# Reading an antibody interface with ThiS

The target was ThiS from Actinomycetes, a small sulfur carrier protein. Its site consisted of a short, charge-rich helix and neighbouring loops, one of which presented several glycines and alanines.

Target sequence: MNDTKAPLILNGQAEAHAELSVLELIRRETGLALGADGRTAEGTSPGLAAAVNDEVVPRSAWAGTPLQPGDRIELLSAVQGG

Starting antibody Fv: VH: QVQLQESGPGLVKPSETLSLTCTVSGFLDDLHFIHWVRQAPGKGLEWLGVINLFGVPAYNTPFTSRLTISVDTSKNQFSLKLSSVTAADTAVYYCAREGKLVIDHWGQGTLVTVSS VL: EIVLTQSPDFQSVTPKEKVTITCRASQSVGTYLHWYQQKPDQSPKLLIKHASTKASGIPSRFSGSGSGTDFTLTINSLEAEDAATYYCQQSNSKPWTFGQGTKLEIK

Folding the sequences together gives this model.
């Protein structure tokens, strides 16, 4: 938090706002080189669900959902088939 | 200012392993990825794969059995190894930085010739 | 994988003319389509990101447009220094792919 931008709250932890989409946040947090479709090179999805301000953001909308100052983001591990 | 410099042997024998290093100077953080792209003489650009500072790579499908991309974060060095090379692997090899799904900086490239 | 097909493959152009290069994707790439310029014996250089946003330091004569599957790079009032090969590239889906390239020469 500095000038005028409210921090992001990621999984309950504040951090400075950054000009990121949900997709870009997930790429940062996972280290996975996902394409804009939210898939790996093998075409699979990461085992994550995302919500912004208590609303689920489906994978198809990750790249098109910019984070706003003060947004609360939850990234949750989805249970894989294992 | 970000700069990328590829280095490695310019000549590799068939069936051996091509090994290159990309040294990155300037700003690089966990929002950035390093890509490898090659260009056979007189041909177009071919994406090989990508890695970030966490060391998690992804590869283009035809290369999954032969290609290894890795990082040494203590030196800001990224490595490419391509095994079992043939003349078809002769190309200029580039490393490049990506942020926000855009490659925004390229190394100068290094020619690797596969010849007996 | 997503195939990018550029048109034309080659064009010889008089200075000061308008040049249009197209890129057609085999599947939608949204706006995750980028344009690169490569002069002989040089590395590619980013021109346009996200379909229509010029990269830093790119002259105003360059512009990009499109979304989905059909994209255009336009050079208004071509200059001699614009002789190069131009590539489109998509980052919507892995593997990332490039168009086959469009070579521009100046008459």
């Amino acid at each position: 938090m500095n000038d005028t931008k409210a921090p992001l709250i990621l999984n309950g932890q504040a951090e400075a706002h950054a000009e990121l989409s949900v997709l870009e946040l997930i790429r940062r947090e996972t280290g996975l080189a996902l394409g804009a479709d939210g898939r790996t090179a093998e075409g699979t999805s990461p085992g994550l669900a995302a919500a912004v301000n208590d609303e689920v953001v489906p994978r198809s909308a990750w790249a098109g959902t910019p984070l706003q100052p003060g947004d609360r983001i939850e990234l949750l591990s989805a249970v894989q088939g294992g | 200012q970000v700069q990328l410099q590829e280095s490695g042997p310019g000549l590799v024998k068939p069936s051996e392993t091509l090994s290159l290093t990309c040294t990155v100077s300037g700003f690089l953080d966990d929002l950035h990825f390093i890509h490898w792209v090659r260009q056979a003489p007189g041909k177009g650009l071919e994406w090989l794969g990508v890695i970030n500072l966490f060391g998690v790579p992804a590869y283009n499908t035809p290369f999954t059995s032969r290609l290894t991309i890795s990082v040494d974060t203590s030196k800001n060095q990224f490595s490419l190894k391509l095994s079992s090379v043939t003349a078809a692997d002769t190309a200029v090899y580039y490393c490049a930085r990506e942020g926000k799904l855009v490659i925004d900086h390229w190394g100068q490239g290094t020619l690797v010739t596969v010849s007996s | 994988e997503i195939v990018l097909t550029q048109s034309p493959d080659f064009q010889s152009v008089t200075p000061k003319e308008k040049v249009t290069i197209t890129c057609r994707a085999s599947q939608s790439v949204g706006t995750y389509l980028h344009w690169y310029q490569q002069k002989p014996d040089q590395s590619p250089k980013l021109l346009i990101k996200h379909a229509s946003t010029k990269a830093s330091g790119i002259p105003s004569r360059f512009s990009g447009s499109g979304s989905g599957t059909d994209f255009t790079l336009t050079i208004n009032s071509l200059e001699a220094e614009d002789a190069a090969t131009y590539y489109c590239q998509q980052s919507n889906s892995k593997p990332w792919t490039f168009g086959q390239g469009t070579k521009l020469e100046i008459k």

Every effect on binding described here came from a calculated interface score, and neither the outcomes nor the structures were measured in an experiment. Binder residues carry the label VH or VL and are numbered sequentially along each chain. Each variant was built on, and compared with, the best design so far, called the template.

In the starting model, VH covered the target's helix and the loop after it, with VH E98 forming a salt bridge to target R27. VL lay further along that loop, around target A36 to A41.

## The helix and its adjoining loops

The first variant combined VH V50A in CDR-H2 with VL S93D in CDR-L3, and was predicted to bind far more weakly. VH V50 had rested against target A33, while VL S93 had hydrogen-bonded to target D37. No reliable complex was obtained. Alanine may have left a gap and aspartate may have repelled target D37, but the two effects could not be separated.

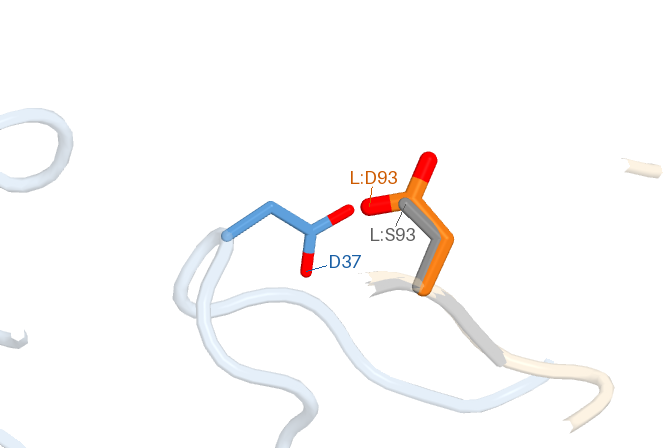
VL S93D is overlaid on the template's pose, with the old side chain in gray, the new one in orange and target D37 in blue. Only one of the repeated predictions is pictured each time, with dashes for its possible hydrogen bonds; the text follows the consensus of the predictions, so the two can differ.

For VH L101Q in CDR-H3, the predicted effect was strongly negative. The leucine had nestled among target L23, R27, G35 and A36, and the variant could not be placed with confidence. Glutamine probably suited this patch poorly because burying an amide is costly without hydrogen-bond partners.

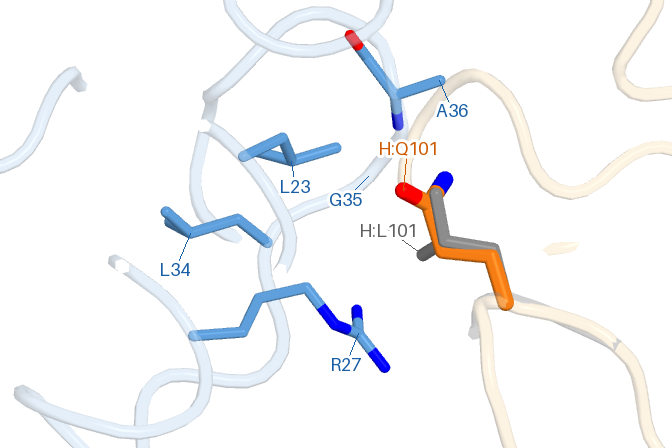
VH L101Q is overlaid on the template's pose among target L23, R27, G35 and A36.

Next door, VH K100I made the modelled interaction much weaker. The lysine had lain along target E24 and donated a hydrogen bond to the backbone of target E19. The new arrangement was uncertain, but an isoleucine side chain could offer neither that bond nor a positive charge to this acidic region.

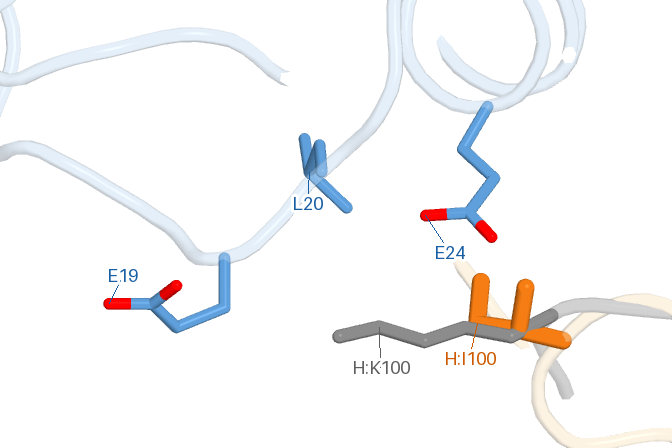
VH K100I is superimposed on the template's pose near target E19, L20 and E24.

VH F33V, in CDR-H1, was far inferior by the score. The phenyl ring had spanned target R27, G31, L32 and A33, where the helix gave way to the loop. Valine was presumably too short to cover this surface, although no dependable model showed its contacts. The starting design remained the template.

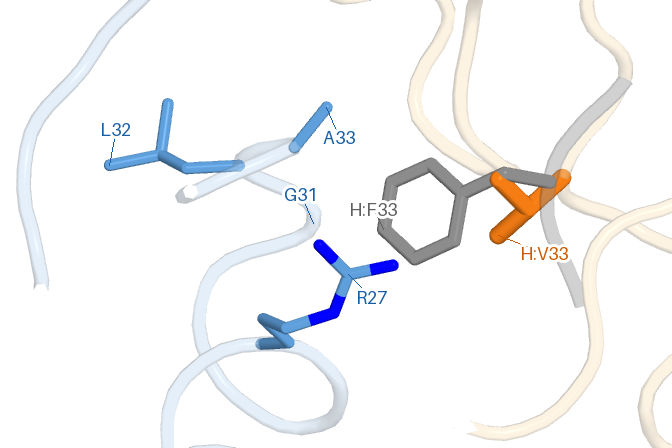
VH F33V is laid onto the template's pose beside target R27, G31, L32 and A33.

## The helix end and the surface around target A36

With VH D30R in CDR-H1, the antibody was predicted to bind more tightly. The aspartate had only grazed target R28. Arginine lay against that residue, hydrogen-bonded to its backbone and formed a salt bridge with target E29. These gains apparently outweighed the nearby positive charge of target R28, suggesting that a long side chain can find a partner even on a surface of mixed charge. This variant became the template.

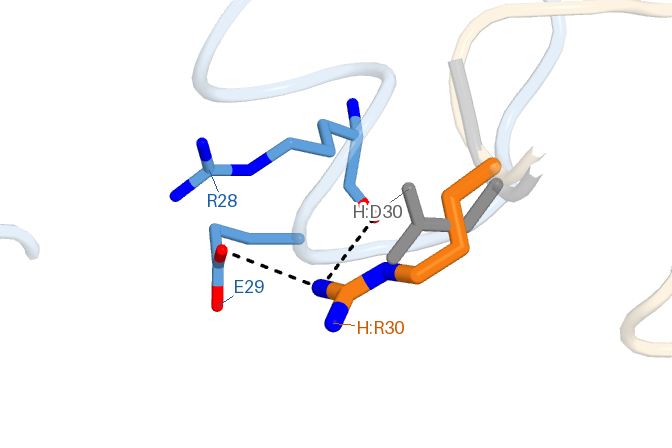
VH D30R is shown with target R28 and E29.

Pairing VH L101I with VL N92K in CDR-L3 had a strongly negative predicted effect. VH L101 had fitted between the target's helix and loop, and VL N92 had made backbone-to-backbone hydrogen bonds with target A36 and D37. No trustworthy structure emerged. Isoleucine branches closer to the backbone than leucine and may have fitted badly, or lysine may have disturbed CDR-L3, even though it has the same backbone groups as asparagine.

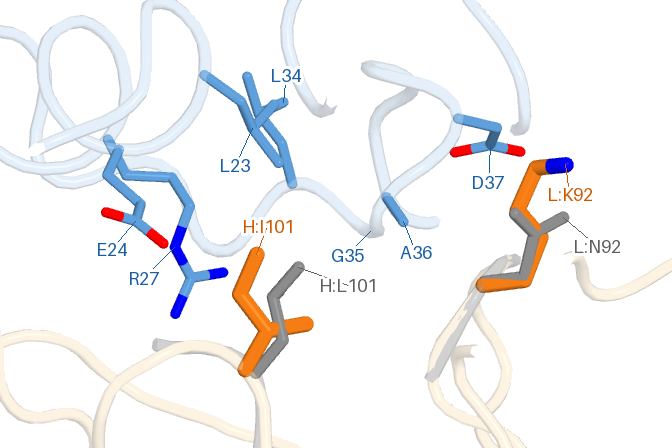
VH L101I and VL N92K are overlaid on the template's pose near target L23, R27, G35, A36 and D37.

The CDR-H1 variant carrying VH R30L and VH L31G was predicted to bind much worse. It removed the arginine that had paired with target E29 and the leucine that had touched target L20 and R28. Its placement was unresolved. Lost charge, lost packing and the flexibility of glycine were all plausible causes.

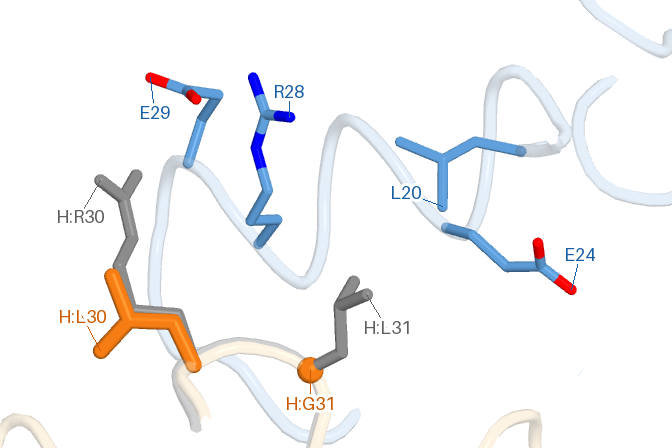
VH R30L and VH L31G are laid onto the template's pose beside target L20, E24, R28 and E29.

VL Y32M, in CDR-L1, weakened the modelled interaction. Tyrosine had contacted both target A36 and A63, whereas methionine reached only A36. A broad, rigid ring seemed better suited than a flexible chain to bridging these two small residues.

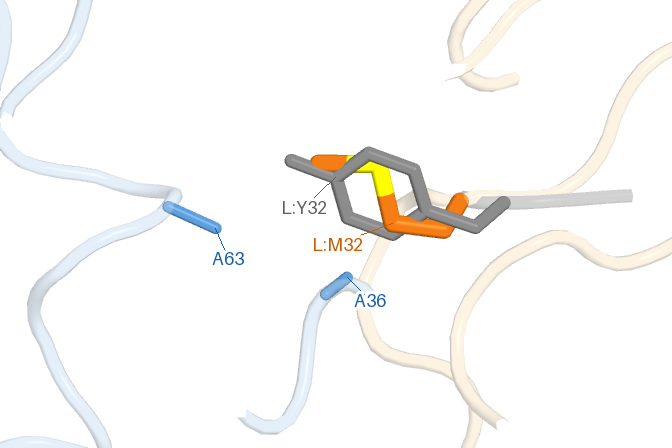
VL Y32M is shown with target A36 and A63.

VH F33Y together with VL Y32A was far inferior by the score. One mutation added a hydroxyl to the ring lying over target R27 and G31 to A33, and the other removed the ring touching target A36 and A63. With two changes and no reliable complex, it remained unknown whether VH position 33 could accept tyrosine alone.

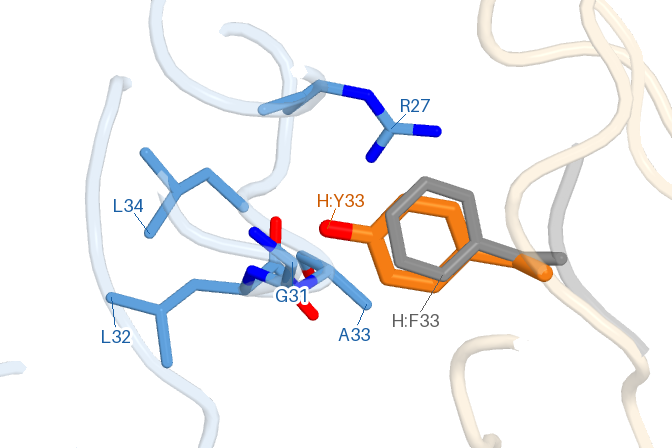
VH F33Y is superimposed on the template's pose near target R27 and G31 to L34.

When VH L31N was combined with VL Y32R, the modelled interaction became much weaker. The old residues had packed against target L20 and R28, and target A36 and A63, respectively. The new contacts could not be established, but a short amide and a charged side chain were probably poor substitutes on these partly nonpolar patches.

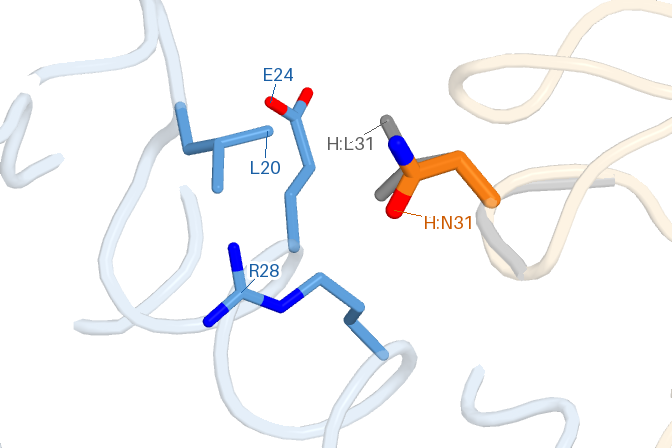
VH L31N is overlaid on the template's pose beside target L20, E24 and R28.

VH L31Q with VL S93R left predicted binding essentially unchanged. Glutamine kept the contact with target R28 but lost target L20. The new arginine replaced a hydrogen bond to target D37 with a salt bridge, while approaching the like-charged target R39. VH R30 also lost its bond to the backbone of target R28. Gains and losses may have cancelled, and the template still carried only VH D30R.

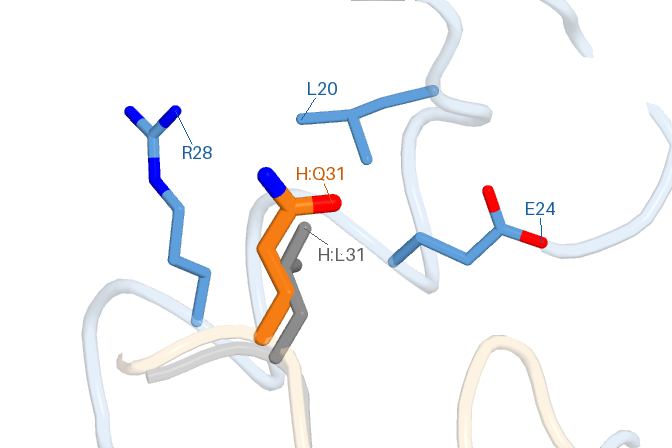
VH L31Q is shown with target L20, E24 and R28.

## The target loop from G31 to A41

For VH F54L in CDR-H2 plus VL K94E in CDR-L3, the predicted effect was positive. Phenylalanine had merely brushed target R28 and G31, whereas leucine settled against G31. Glutamate kept lysine's packing on target T40 and A41, but hydrogen-bonded to the backbone of A41 instead of A33. Elsewhere, VH N52 lost its hydrogen bond to target G31. Closer packing or the removal of a positive charge from an arginine-rich site could have helped, and both mutations entered the template.

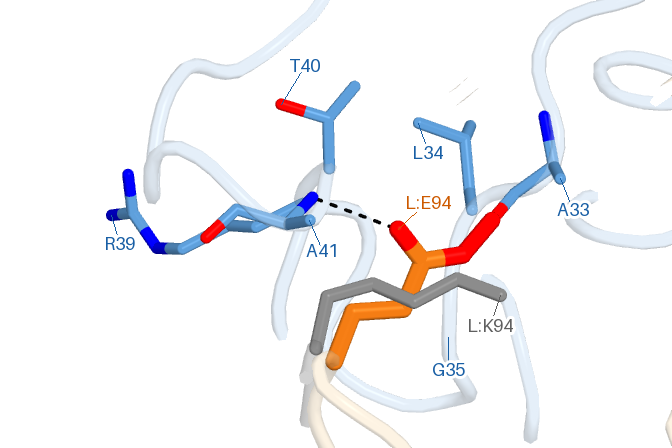
VL K94E is shown with target A33 to G35 and R39 to A41.

A variant with VL A55E in CDR-L2 and VL E94L was predicted to bind better. VL position 55 made no lasting target contact with either side chain. VL L94 gave up the hydrogen bond to target A41 but lay against A33 and L34 as well as T40 and A41. This wider nonpolar contact was the likelier explanation, although neither mutation was tested alone. Both were carried forward.

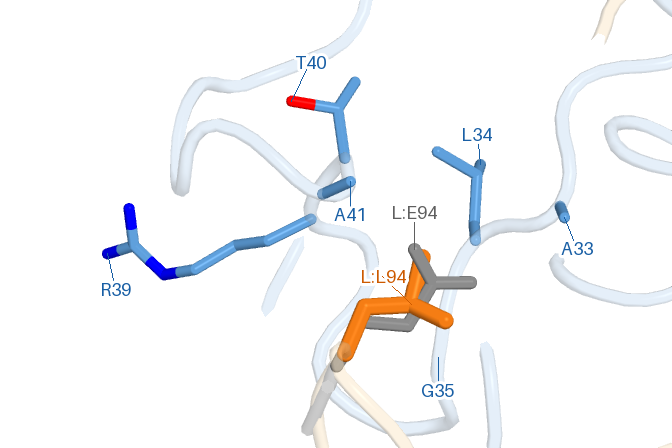
VL E94L is shown beside target A33, L34, T40 and A41.

Combining VH F33R with VH V56L in CDR-H2 gave a design predicted to bind far more weakly. VH F33 had covered the target's helix-loop junction, while VH V56 had only skimmed target T30 to L32. No convincing arrangement was found. Replacing the ring with a positive charge beside target R27 was a likely problem, though the larger leucine may have contributed.

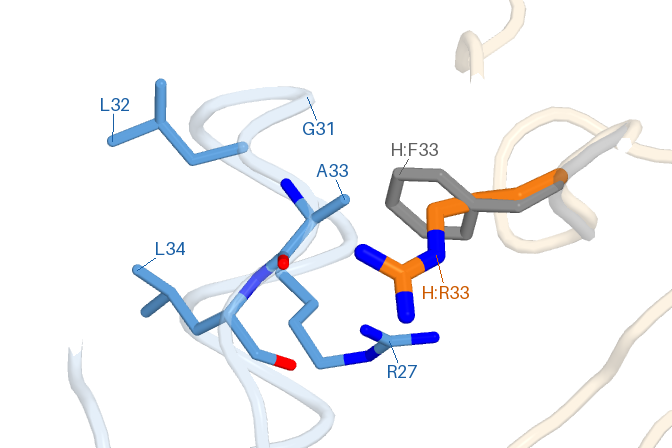
VH F33R is laid onto the template's pose near target R27 and G31 to L34.

VL S91L, in CDR-L3, was about level with the template by the score. The hydrogen bond to target A36 persisted, as was reasonable for a bond between two backbones. VL W96 gained contacts with target A33 and G35, while VH V50 lost its contact with A33. The packing seemed to be redistributed without benefit, and the mutation was not kept.

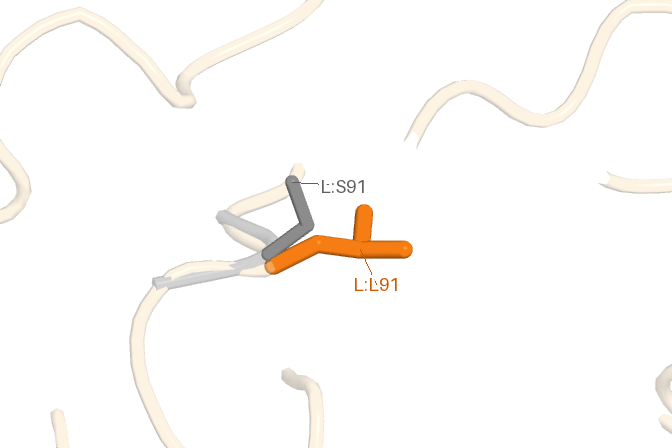
VL S91L is shown with no target residue close enough to be drawn.

VH F33W with VH A58H in CDR-H2 was predicted to bind worse. Tryptophan touched the same target residues as phenylalanine. Alanine had scarcely reached target A41, whereas histidine met target L32 and A33 and hydrogen-bonded to the A33 backbone. VH R30 regained its bond to the backbone of target R28, but VH V50 and VH N52 lost their packing on target A33 and G31, respectively. The bulkier residues may have displaced their neighbours, though the contacts alone did not clearly explain the result.

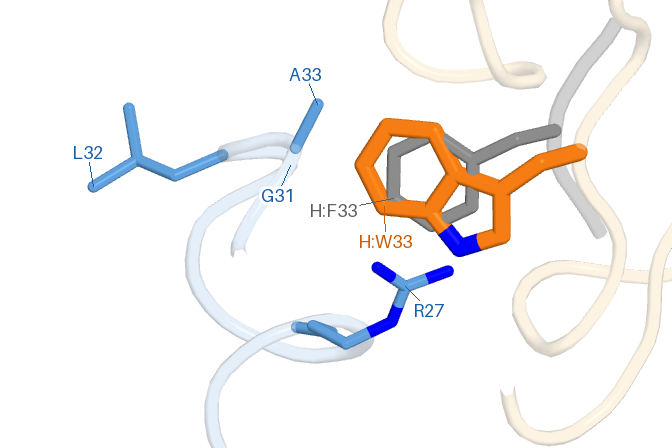
VH F33W is shown with target R27, G31, L32 and A33.

## The interface as a whole

The best design differed from the start by VH D30R, VH F54L, VL A55E and VL K94L. It was predicted to bind far more tightly than the starting antibody, and its interface was modelled with confidence.

Final design: VH: QVQLQESGPGLVKPSETLSLTCTVSGFLDRLHFIHWVRQAPGKGLEWLGVINLLGVPAYNTPFTSRLTISVDTSKNQFSLKLSSVTAADTAVYYCAREGKLVIDHWGQGTLVTVSS VL: EIVLTQSPDFQSVTPKEKVTITCRASQSVGTYLHWYQQKPDQSPKLLIKHASTKESGIPSRFSGSGSGTDFTLTINSLEAEDAATYYCQQSNSLPWTFGQGTKLEIK

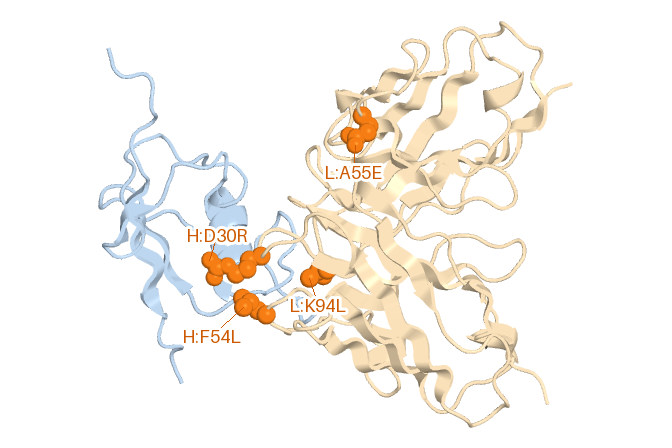
The whole final complex is shown with the target in pale blue, the binder in pale orange and the side chains that differ from the start as orange spheres.

The predictions favored a nonpolar centre, with phenylalanine at VH 33 over the target's helix-loop junction and leucine at VH 101 against target R27, G35 and A36. Tyrosine was preferred to methionine at VL 32. Leucines at VH 54 and VL 94 suited the target loop, although each arrived alongside another mutation.

Along the helix, the predictions favored long, positive side chains: arginine at VH 30 for target E29, and lysine at VH 100 near target E19 and E24. The best model also retained the salt bridge from VH E98 to target R27 and the hydrogen bonds from VL 91 to 93 to target A36 and D37.

By the score, the clearest things to avoid were shrinking VH F33, making VH L101 polar and replacing VH K100 with a nonpolar residue. Paired mutations suggested, less certainly, avoiding extra bulk or positive charge around VH 33, very short side chains at VH 31, and an acidic residue facing target D37.